# Shaping a nanobody against a plasmid stabilization protein

The target was a plasmid stabilization system protein from *Salinisphaera* sp., or possibly one domain of it.

Target sequence: MQAAKLKPYPWKRLWRTFAAGTVVQIEFLRAARAEAREQAAYYQEIEAGLDECFIDELDRILALLSAYPAIGQRIAEDVRRLDLTGFPHAVVYRLEQGRLLILAISHHRRRPGYWRGRLSN

Starting nanobody: DVQLVESGGGVVQPGGSLRLSCVASGYTLGLVYTGWYRQAPGKEREKVAHININSKIKYADSAKGRFTISRDESKNTVYLQMNSLRPEDTAAYYCRAIQAERGRYYWGQGTLVTVSS

Predicted complex (target, then binder):
Amino acid sequence: MQAAKLKPYPWKRLWRTFAAGTVVQIEFLRAARAEAREQAAYYQEIEAGLDECFIDELDRILALLSAYPAIGQRIAEDVRRLDLTGFPHAVVYRLEQGRLLILAISHHRRRPGYWRGRLSN
Amino acid sequence: DVQLVESGGGVVQPGGSLRLSCVASGYTLGLVYTGWYRQAPGKEREKVAHININSKIKYADSAKGRFTISRDESKNTVYLQMNSLRPEDTAAYYCRAIQAERGRYYWGQGTLVTVSS
Repeated sequence: MQAAKLKPYPWKRLWRTFAAGTVVQIEFLRAARAEAREQAAYYQEIEAGLDECFIDELDRILALLSAYPAIGQRIAEDVRRLDLTGFPHAVVYRLEQGRLLILAISHHRRRPGYWRGRLSN
Repeated sequence: DVQLVESGGGVVQPGGSLRLSCVASGYTLGLVYTGWYRQAPGKEREKVAHININSKIKYADSAKGRFTISRDESKNTVYLQMNSLRPEDTAAYYCRAIQAERGRYYWGQGTLVTVSS
């Protein structure tokens, strides 16, 4: 499933989009991107359009994290999580200087901390 | 669990309007998808429109420009406003909701819409 495609904003409208805060670069680990794609495909199989609902909520969470990087609950020294509303997933991320590194799109049924091996690199 | 009850169906002349309501009751937390579907006699059920938990909306081609889906969160109700009705809109209209966190899928029992002269 493709991530949402963003069209360029007109220059003057960009100010309104970012009036509340700073833009933080968001990067996905390959494993986290795979998790997002797998879950979107699962929801599409259940009901056409439900995949878009999942992607929309994920995009909302990512926009929140871009504006408020520390809003997620700290679950390890430099790792935080923020739950999706209505879906059984959380965005697990590491707050780094100048960026947010998305470690996992973690389903609530996964073993807690299964993503820790992704930090070794 | 969630119960869905549709209402607002009836008989109307071509060019008329109806507003359908889908009221959700019970444990309604986490409804990430609510949609309207219809099934005319002898045809497959088809999606008309849906609205998600963040109020993003999608319409089927047959509904664009004539139908409007909306939600009143205070009443746990999703509406389908149908304007410029045509005989081919005659069908049973069903509400569907999805609770993704619980893996639950719900249908209402339907409301009949008849468009005829």

The site combined helical target residues, including Tyr43, Ile46, Leu50, Cys53 and Glu57, with loop residues, including Glu47 and the stretch from Thr85 to Pro88. Numbering runs sequentially along each chain and follows no antibody scheme. Each round mutated the running best, mainly in its binding loops, CDR1 to CDR3, and was compared with it. All structures and binding changes were computed, not measured.

## Round 1

Glutamine in place of Ile53 (CDR2) and tyrosine in place of Ala100 (CDR3) made predicted binding much weaker. The original residues had touched target Thr85 and Phe87, respectively. Tyrosine may have crowded the site, but the variant could not be placed reliably.

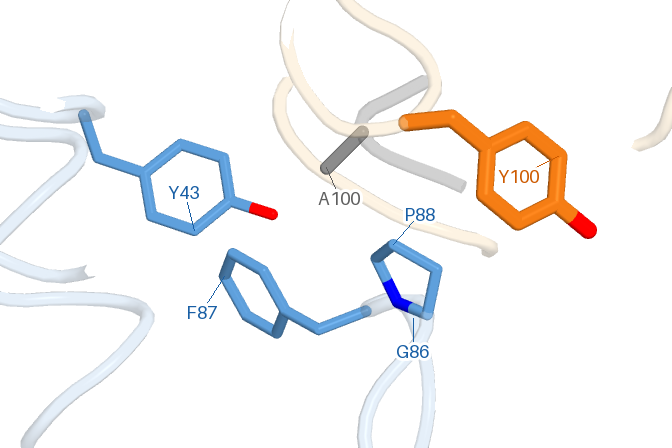
Tyrosine in place of Ala100 near target Tyr43 and Phe87, with the old side chain gray, the new one orange and target residues blue. In every panel, a dashed line is a polar contact in that particular model; only those that persist from model to model count as bonds in the text.

## Round 2

Proline in place of both Gly30 (CDR1) and Ile98 (CDR3), with phenylalanine in place of Tyr105 (CDR3), was predicted to be highly damaging. Gly30 had grazed target Gly86, Ile98 had rested against target Glu47 and Leu50, and Tyr105 against target Ile46. The prolines may have distorted the loops, though the binding geometry was uncertain.

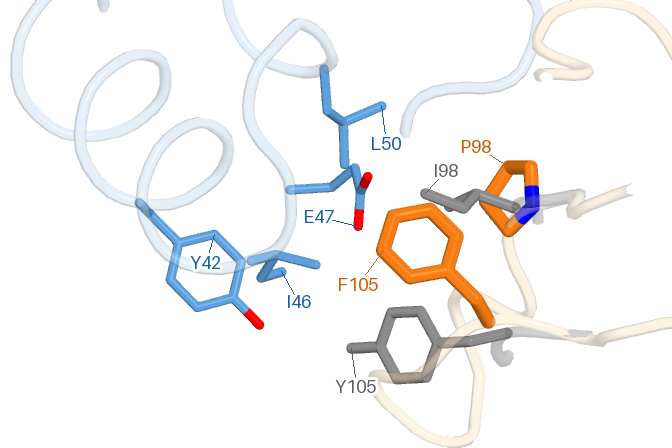
Phe105 and Pro98, overlaid on the earlier design's pose, near target Ile46, Glu47 and Leu50.

## Round 3

Alanine in place of both Val32 (CDR1) and Ile53, with isoleucine in place of Asn52 (CDR2), was predicted to destabilize the complex greatly. The shorter alanines gave up contacts with target Thr85, Gly86 and Phe87. Ile52 still touched target Cys53, but its nonpolar side chain could not hydrogen-bond to target Asp56 as asparagine had.

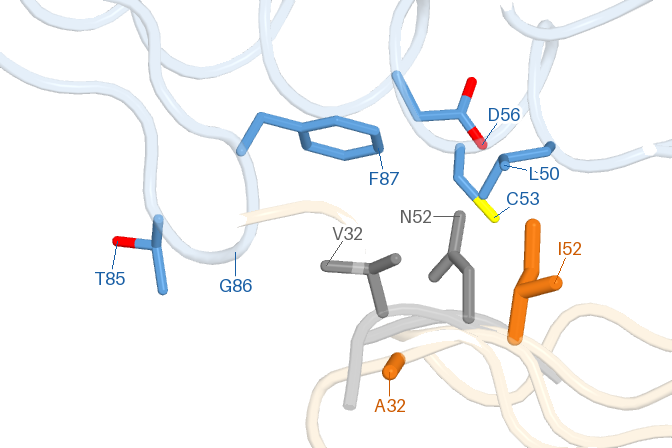
Ile52 and Ala32 near target Cys53, Asp56, Gly86 and Phe87.

## Round 4

With phenylalanine in place of Ile98 and asparagine in place of Ala100, predicted binding was far weaker. No dependable pose emerged. A bulky ring by target Leu50 or a polar amide by target Phe87 could have been responsible.

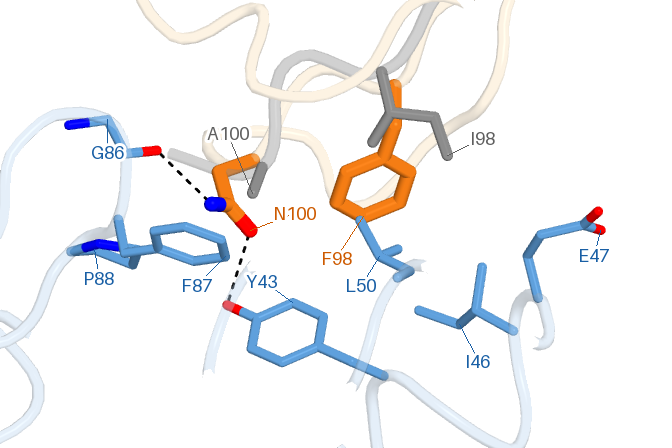
Asn100 and Phe98 near target Glu47, Leu50 and Phe87.

## Round 5

Glycine in place of Tyr33 (CDR1) and proline in place of Asn54 (CDR2) were together predicted to be severely damaging. The mutations removed a ring that had covered target Glu47, Leu50 and Cys53, and an amide hydrogen-bonded to target Glu57. The resulting arrangement was uncertain.

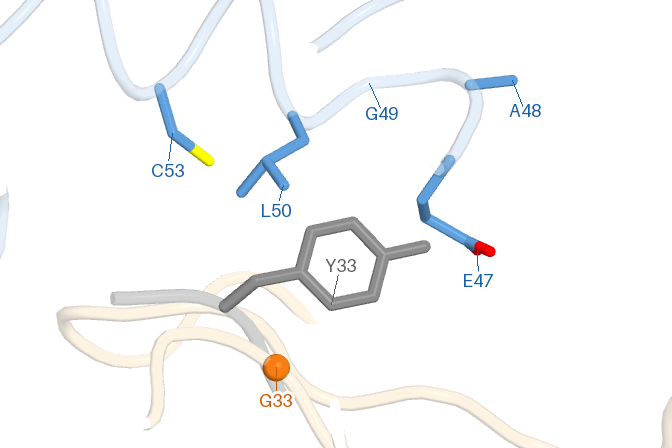
Gly33 near target Glu47, Leu50 and Cys53.

## Round 6

Three CDR3 mutations, leucine in place of Ile98, proline in place of Glu101 and isoleucine in place of Tyr105, weakened predicted binding sharply. Glu101 had touched target Pro88 and formed a backbone hydrogen bond with target Gly86. Proline restricts the backbone and lacks an amide hydrogen, but without a reliable model the cause stayed open.

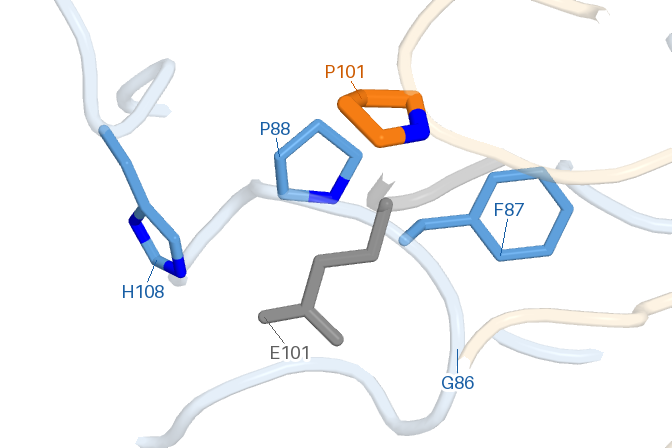
Pro101 near target Gly86, Phe87 and Pro88.

## Round 7

Methionine in place of Ile53 and proline in place of Ala100 made predicted binding stronger, and the pair was carried forward. Met53 lay against target Glu57, whereas isoleucine had touched target Thr85. Pro100 kept the contact with target Phe87 and added target Tyr43; proline often fits well against aromatic rings and may also have steadied CDR3. Framework Lys47 of the binder gained a salt bridge to target Glu47, while binder Asn52 and Asn54 lost their hydrogen bonds.

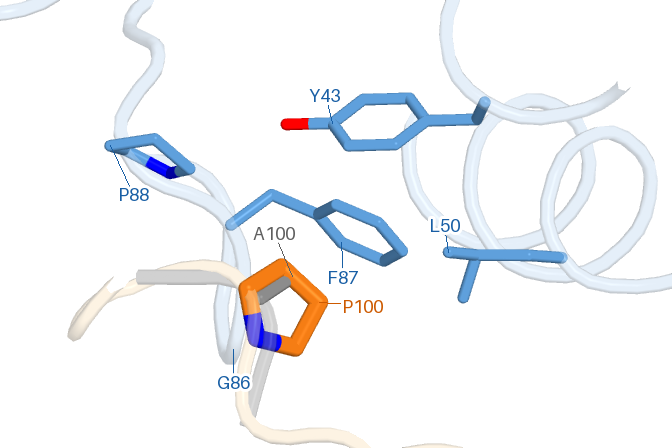
Pro100 near target Tyr43 and Phe87.

## Round 8

Isoleucine in place of Leu31 (CDR1), phenylalanine in place of Asn52 and methionine in place of Glu101 were predicted to be tolerated, with little change, and were not kept. Position 31 remained clear of the target, and Phe52 added target Gly49 to the contact with target Cys53. Met101 still lay along target Gly86 to Pro88 but lacked the backbone hydrogen bond, suggesting that bond was dispensable.

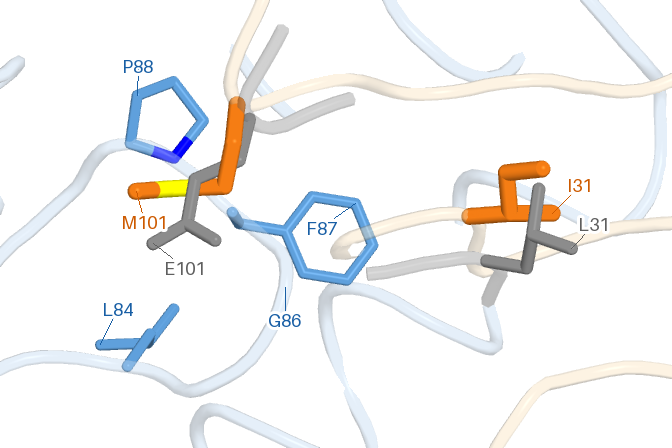
Met101 and Ile31, shown with target Gly86, Phe87 and Pro88.

## Round 9

Phenylalanine in place of Asn52 with asparagine in place of Pro100 was predicted to destabilize the complex severely. No trustworthy pose was found. Since Phe52 had been tolerated in round 8, the likelier cause was trading proline for a polar amide beside target Tyr43 and Phe87.

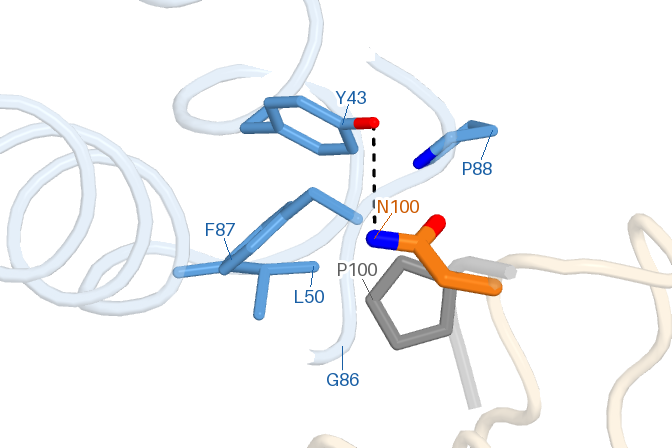
Asn100 near target Tyr43 and Phe87.

## Round 10

Predicted binding was much weaker with histidine in place of Met53 and lysine in place of Pro100. Histidine replaced a flexible chain beside target Glu57 with a rigid ring, and lysine put a charge where proline had met the target's aromatic rings. The model was too uncertain to separate their effects.

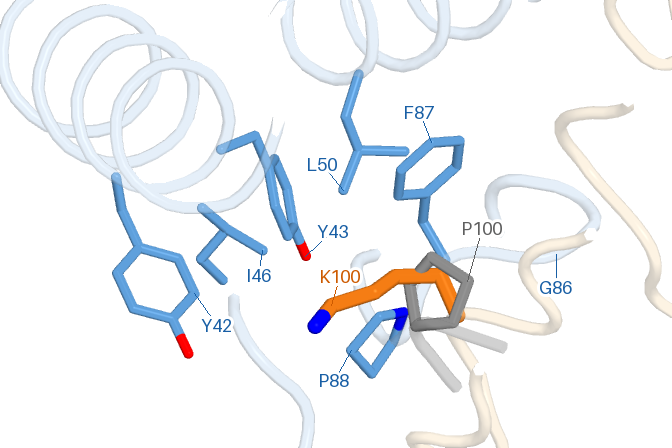
Lys100 near target Tyr43, Leu50 and Phe87.

## Round 11

Alanine in place of Tyr33 and glutamate in place of Tyr105 were predicted to be very damaging. Tyr33 had by now been hydrogen-bonding to target Glu47, which alanine cannot do, and glutamate was probably a poor neighbor for nonpolar target Ile46. This variant also lacked a reliable pose.

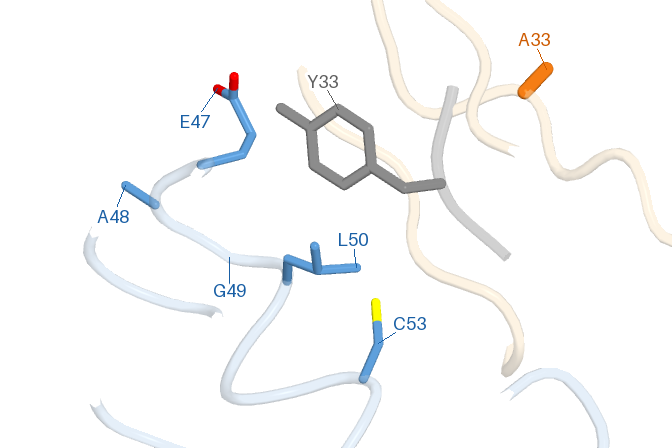
Ala33, overlaid on the earlier design's pose, near target Glu47 and Gly49.

## Round 12

Glycine in place of Ser55 (CDR2) and aspartate in place of Gly103 (CDR3) were predicted to be advantageous and joined the running best. Position 55 had no lasting target contact before or after, and Asp103 gained only a glancing one with target Tyr42. The contacts did not explain the gain.

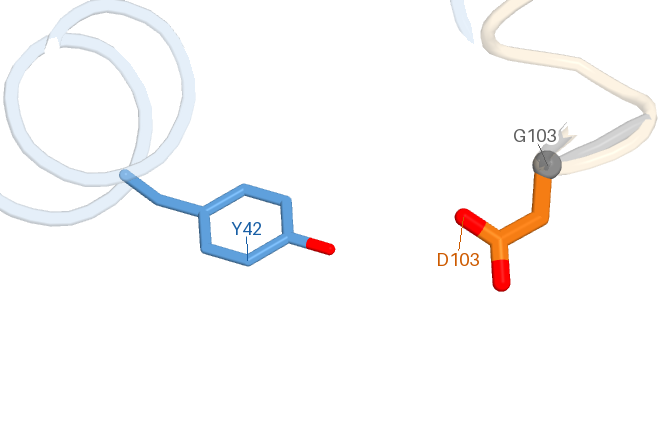
Asp103 near target Tyr42.

## Round 13

Aspartate in place of Asn52 and valine in place of Ile98 left predicted binding far weaker. Asp52 still touched target Cys53 but brought negative charge to an acidic helix, possibly causing repulsion. The shorter Val98 kept target Leu50 and lost target Glu47, while binder Val32 lost target Phe87.

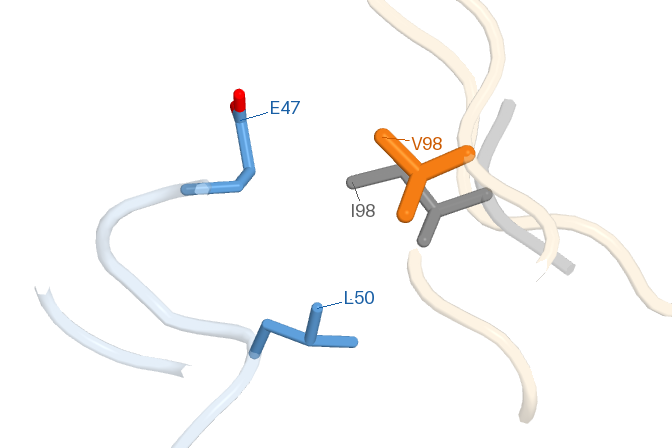
Val98 near target Glu47 and Leu50.

## Round 14

Leucine in place of Val32 and serine in place of Glu101 were predicted to destabilize the complex substantially. Leu32, although larger, lost valine's contacts with target Gly86 and Phe87. Ser101 kept the backbone hydrogen bond but no longer covered target Gly86 to Pro88, so that bond was apparently insufficient. Binder Tyr33 also lost its hydrogen bond to target Glu47.

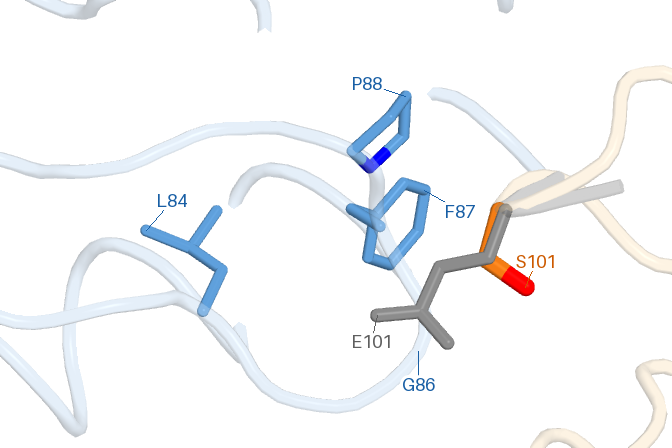
Ser101 near target Gly86, Phe87 and Pro88.

## Round 15

With tyrosine in place of Asn54 and serine in place of Pro100, predicted binding fell steeply. Asn54 had only brushed the target, whereas Tyr54 hydrogen-bonded to target Glu57 and Arg60. Ser100 kept target Phe87 but lost target Tyr43, a loss that may have outweighed the new bonds.

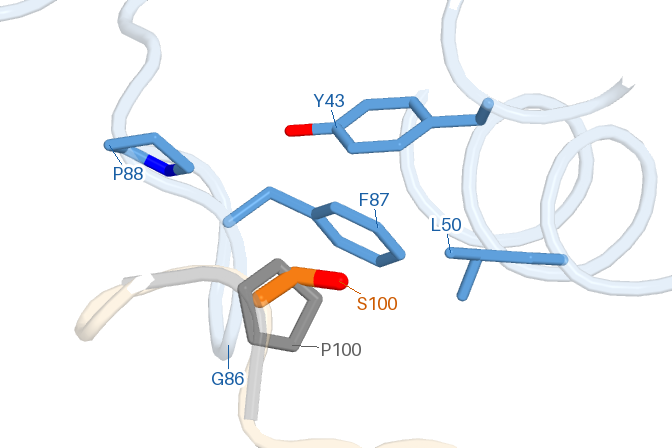
Ser100 near target Tyr43 and Phe87.

## Round 16

Valine in place of Ile98 and leucine in place of Pro100 were predicted to be strongly damaging. Leu100 retained both aromatic contacts and added target Leu50, but Val98 again lost target Glu47, as did binder Lys47 its salt bridge. Weakened support around that glutamate, or the loss of proline's rigidity, could explain the result.

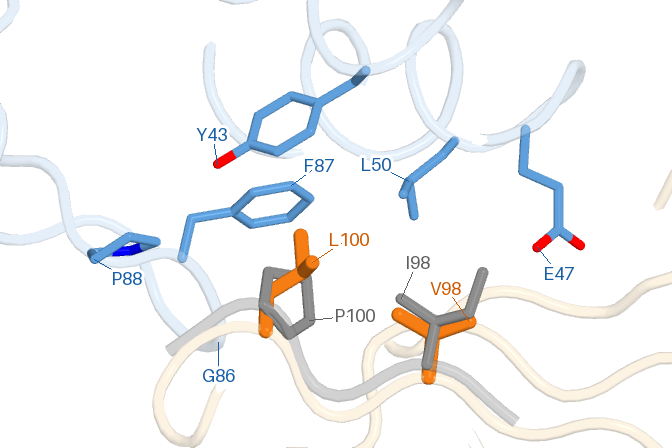
Leu100 and Val98 near target Tyr43, Glu47, Leu50 and Phe87.

## Round 17

Isoleucine in place of Leu31, alanine in place of Tyr33 and phenylalanine in place of Asn52 made predicted binding much weaker. Ala33 lost all of tyrosine's contacts, although Phe52 spread over target Glu47, Gly49, Leu50 and Cys53, and binder His50 hydrogen-bonded to target Glu47. The other two mutations had been tolerated in round 8, which pointed to the missing tyrosine.

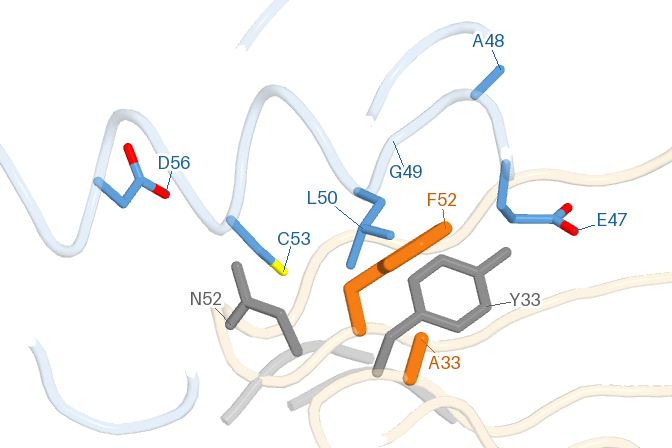
Phe52 and Ala33 near target Glu47, Gly49, Leu50 and Cys53.

## Round 18

Lysine in place of Arg96, methionine in place of Glu101 and leucine in place of Tyr105, all in CDR3, were predicted to stabilize the complex and were kept. Lys96 preserved the salt bridge to target Glu47, and Leu105 only skimmed target Ile46. Met101 again lost the backbone hydrogen bond, but its nonpolar chain plausibly suited target Gly86 to Pro88. No single mutation could be credited.

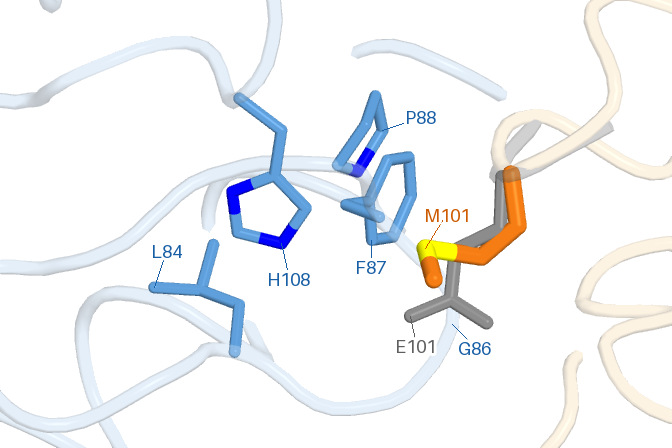
Met101 near target Gly86, Phe87 and Pro88.

## What the target wants from a binder

The best design combined the mutations of rounds 7, 12 and 18. Its interface was modelled with confidence, and its predicted binding was far stronger than at the start.

Final nanobody: DVQLVESGGGVVQPGGSLRLSCVASGYTLGLVYTGWYRQAPGKEREKVAHINMNGKIKYADSAKGRFTISRDESKNTVYLQMNSLRPEDTAAYYCKAIQPMRDRLYWGQGTLVTVSS

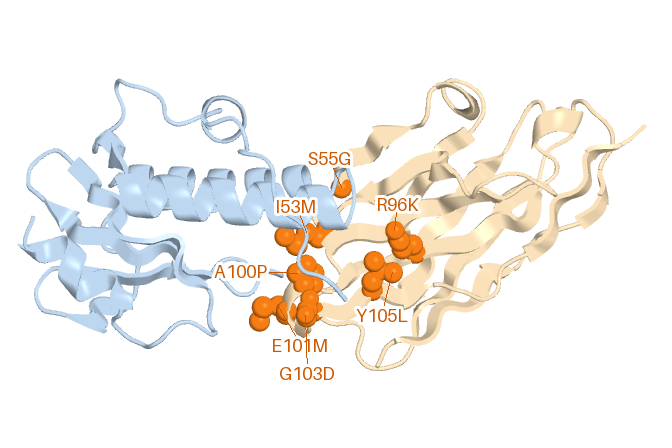
The final complex, with the target pale blue, the binder pale orange and side chains that differ from the start as orange spheres.

The predictions favored surrounding target Glu47 with hydrogen-bond donors and positive charge, supplied by binder Tyr33, Tyr37, Lys47 and Lys96, with Ile98 bridging to target Leu50. Two more binder lysines, Lys56 and Lys58, paired with target Asp56 and Glu52.

Along the target's Thr85 to Pro88 loop, they favored well-fitted nonpolar side chains: binder Val32, Met53, Pro100 and Met101, with the compact proline also meeting target Tyr43. Binder position 52 accepted asparagine or phenylalanine beside target Cys53.

Because mutations came in groups, the warnings remain inferences. The predictions argued against shrinking binder Tyr33, replacing Val32 or Ile98 even with close relatives, putting polar or bulky residues at position 100, shortening position 101 to serine, and adding negative charge at position 52.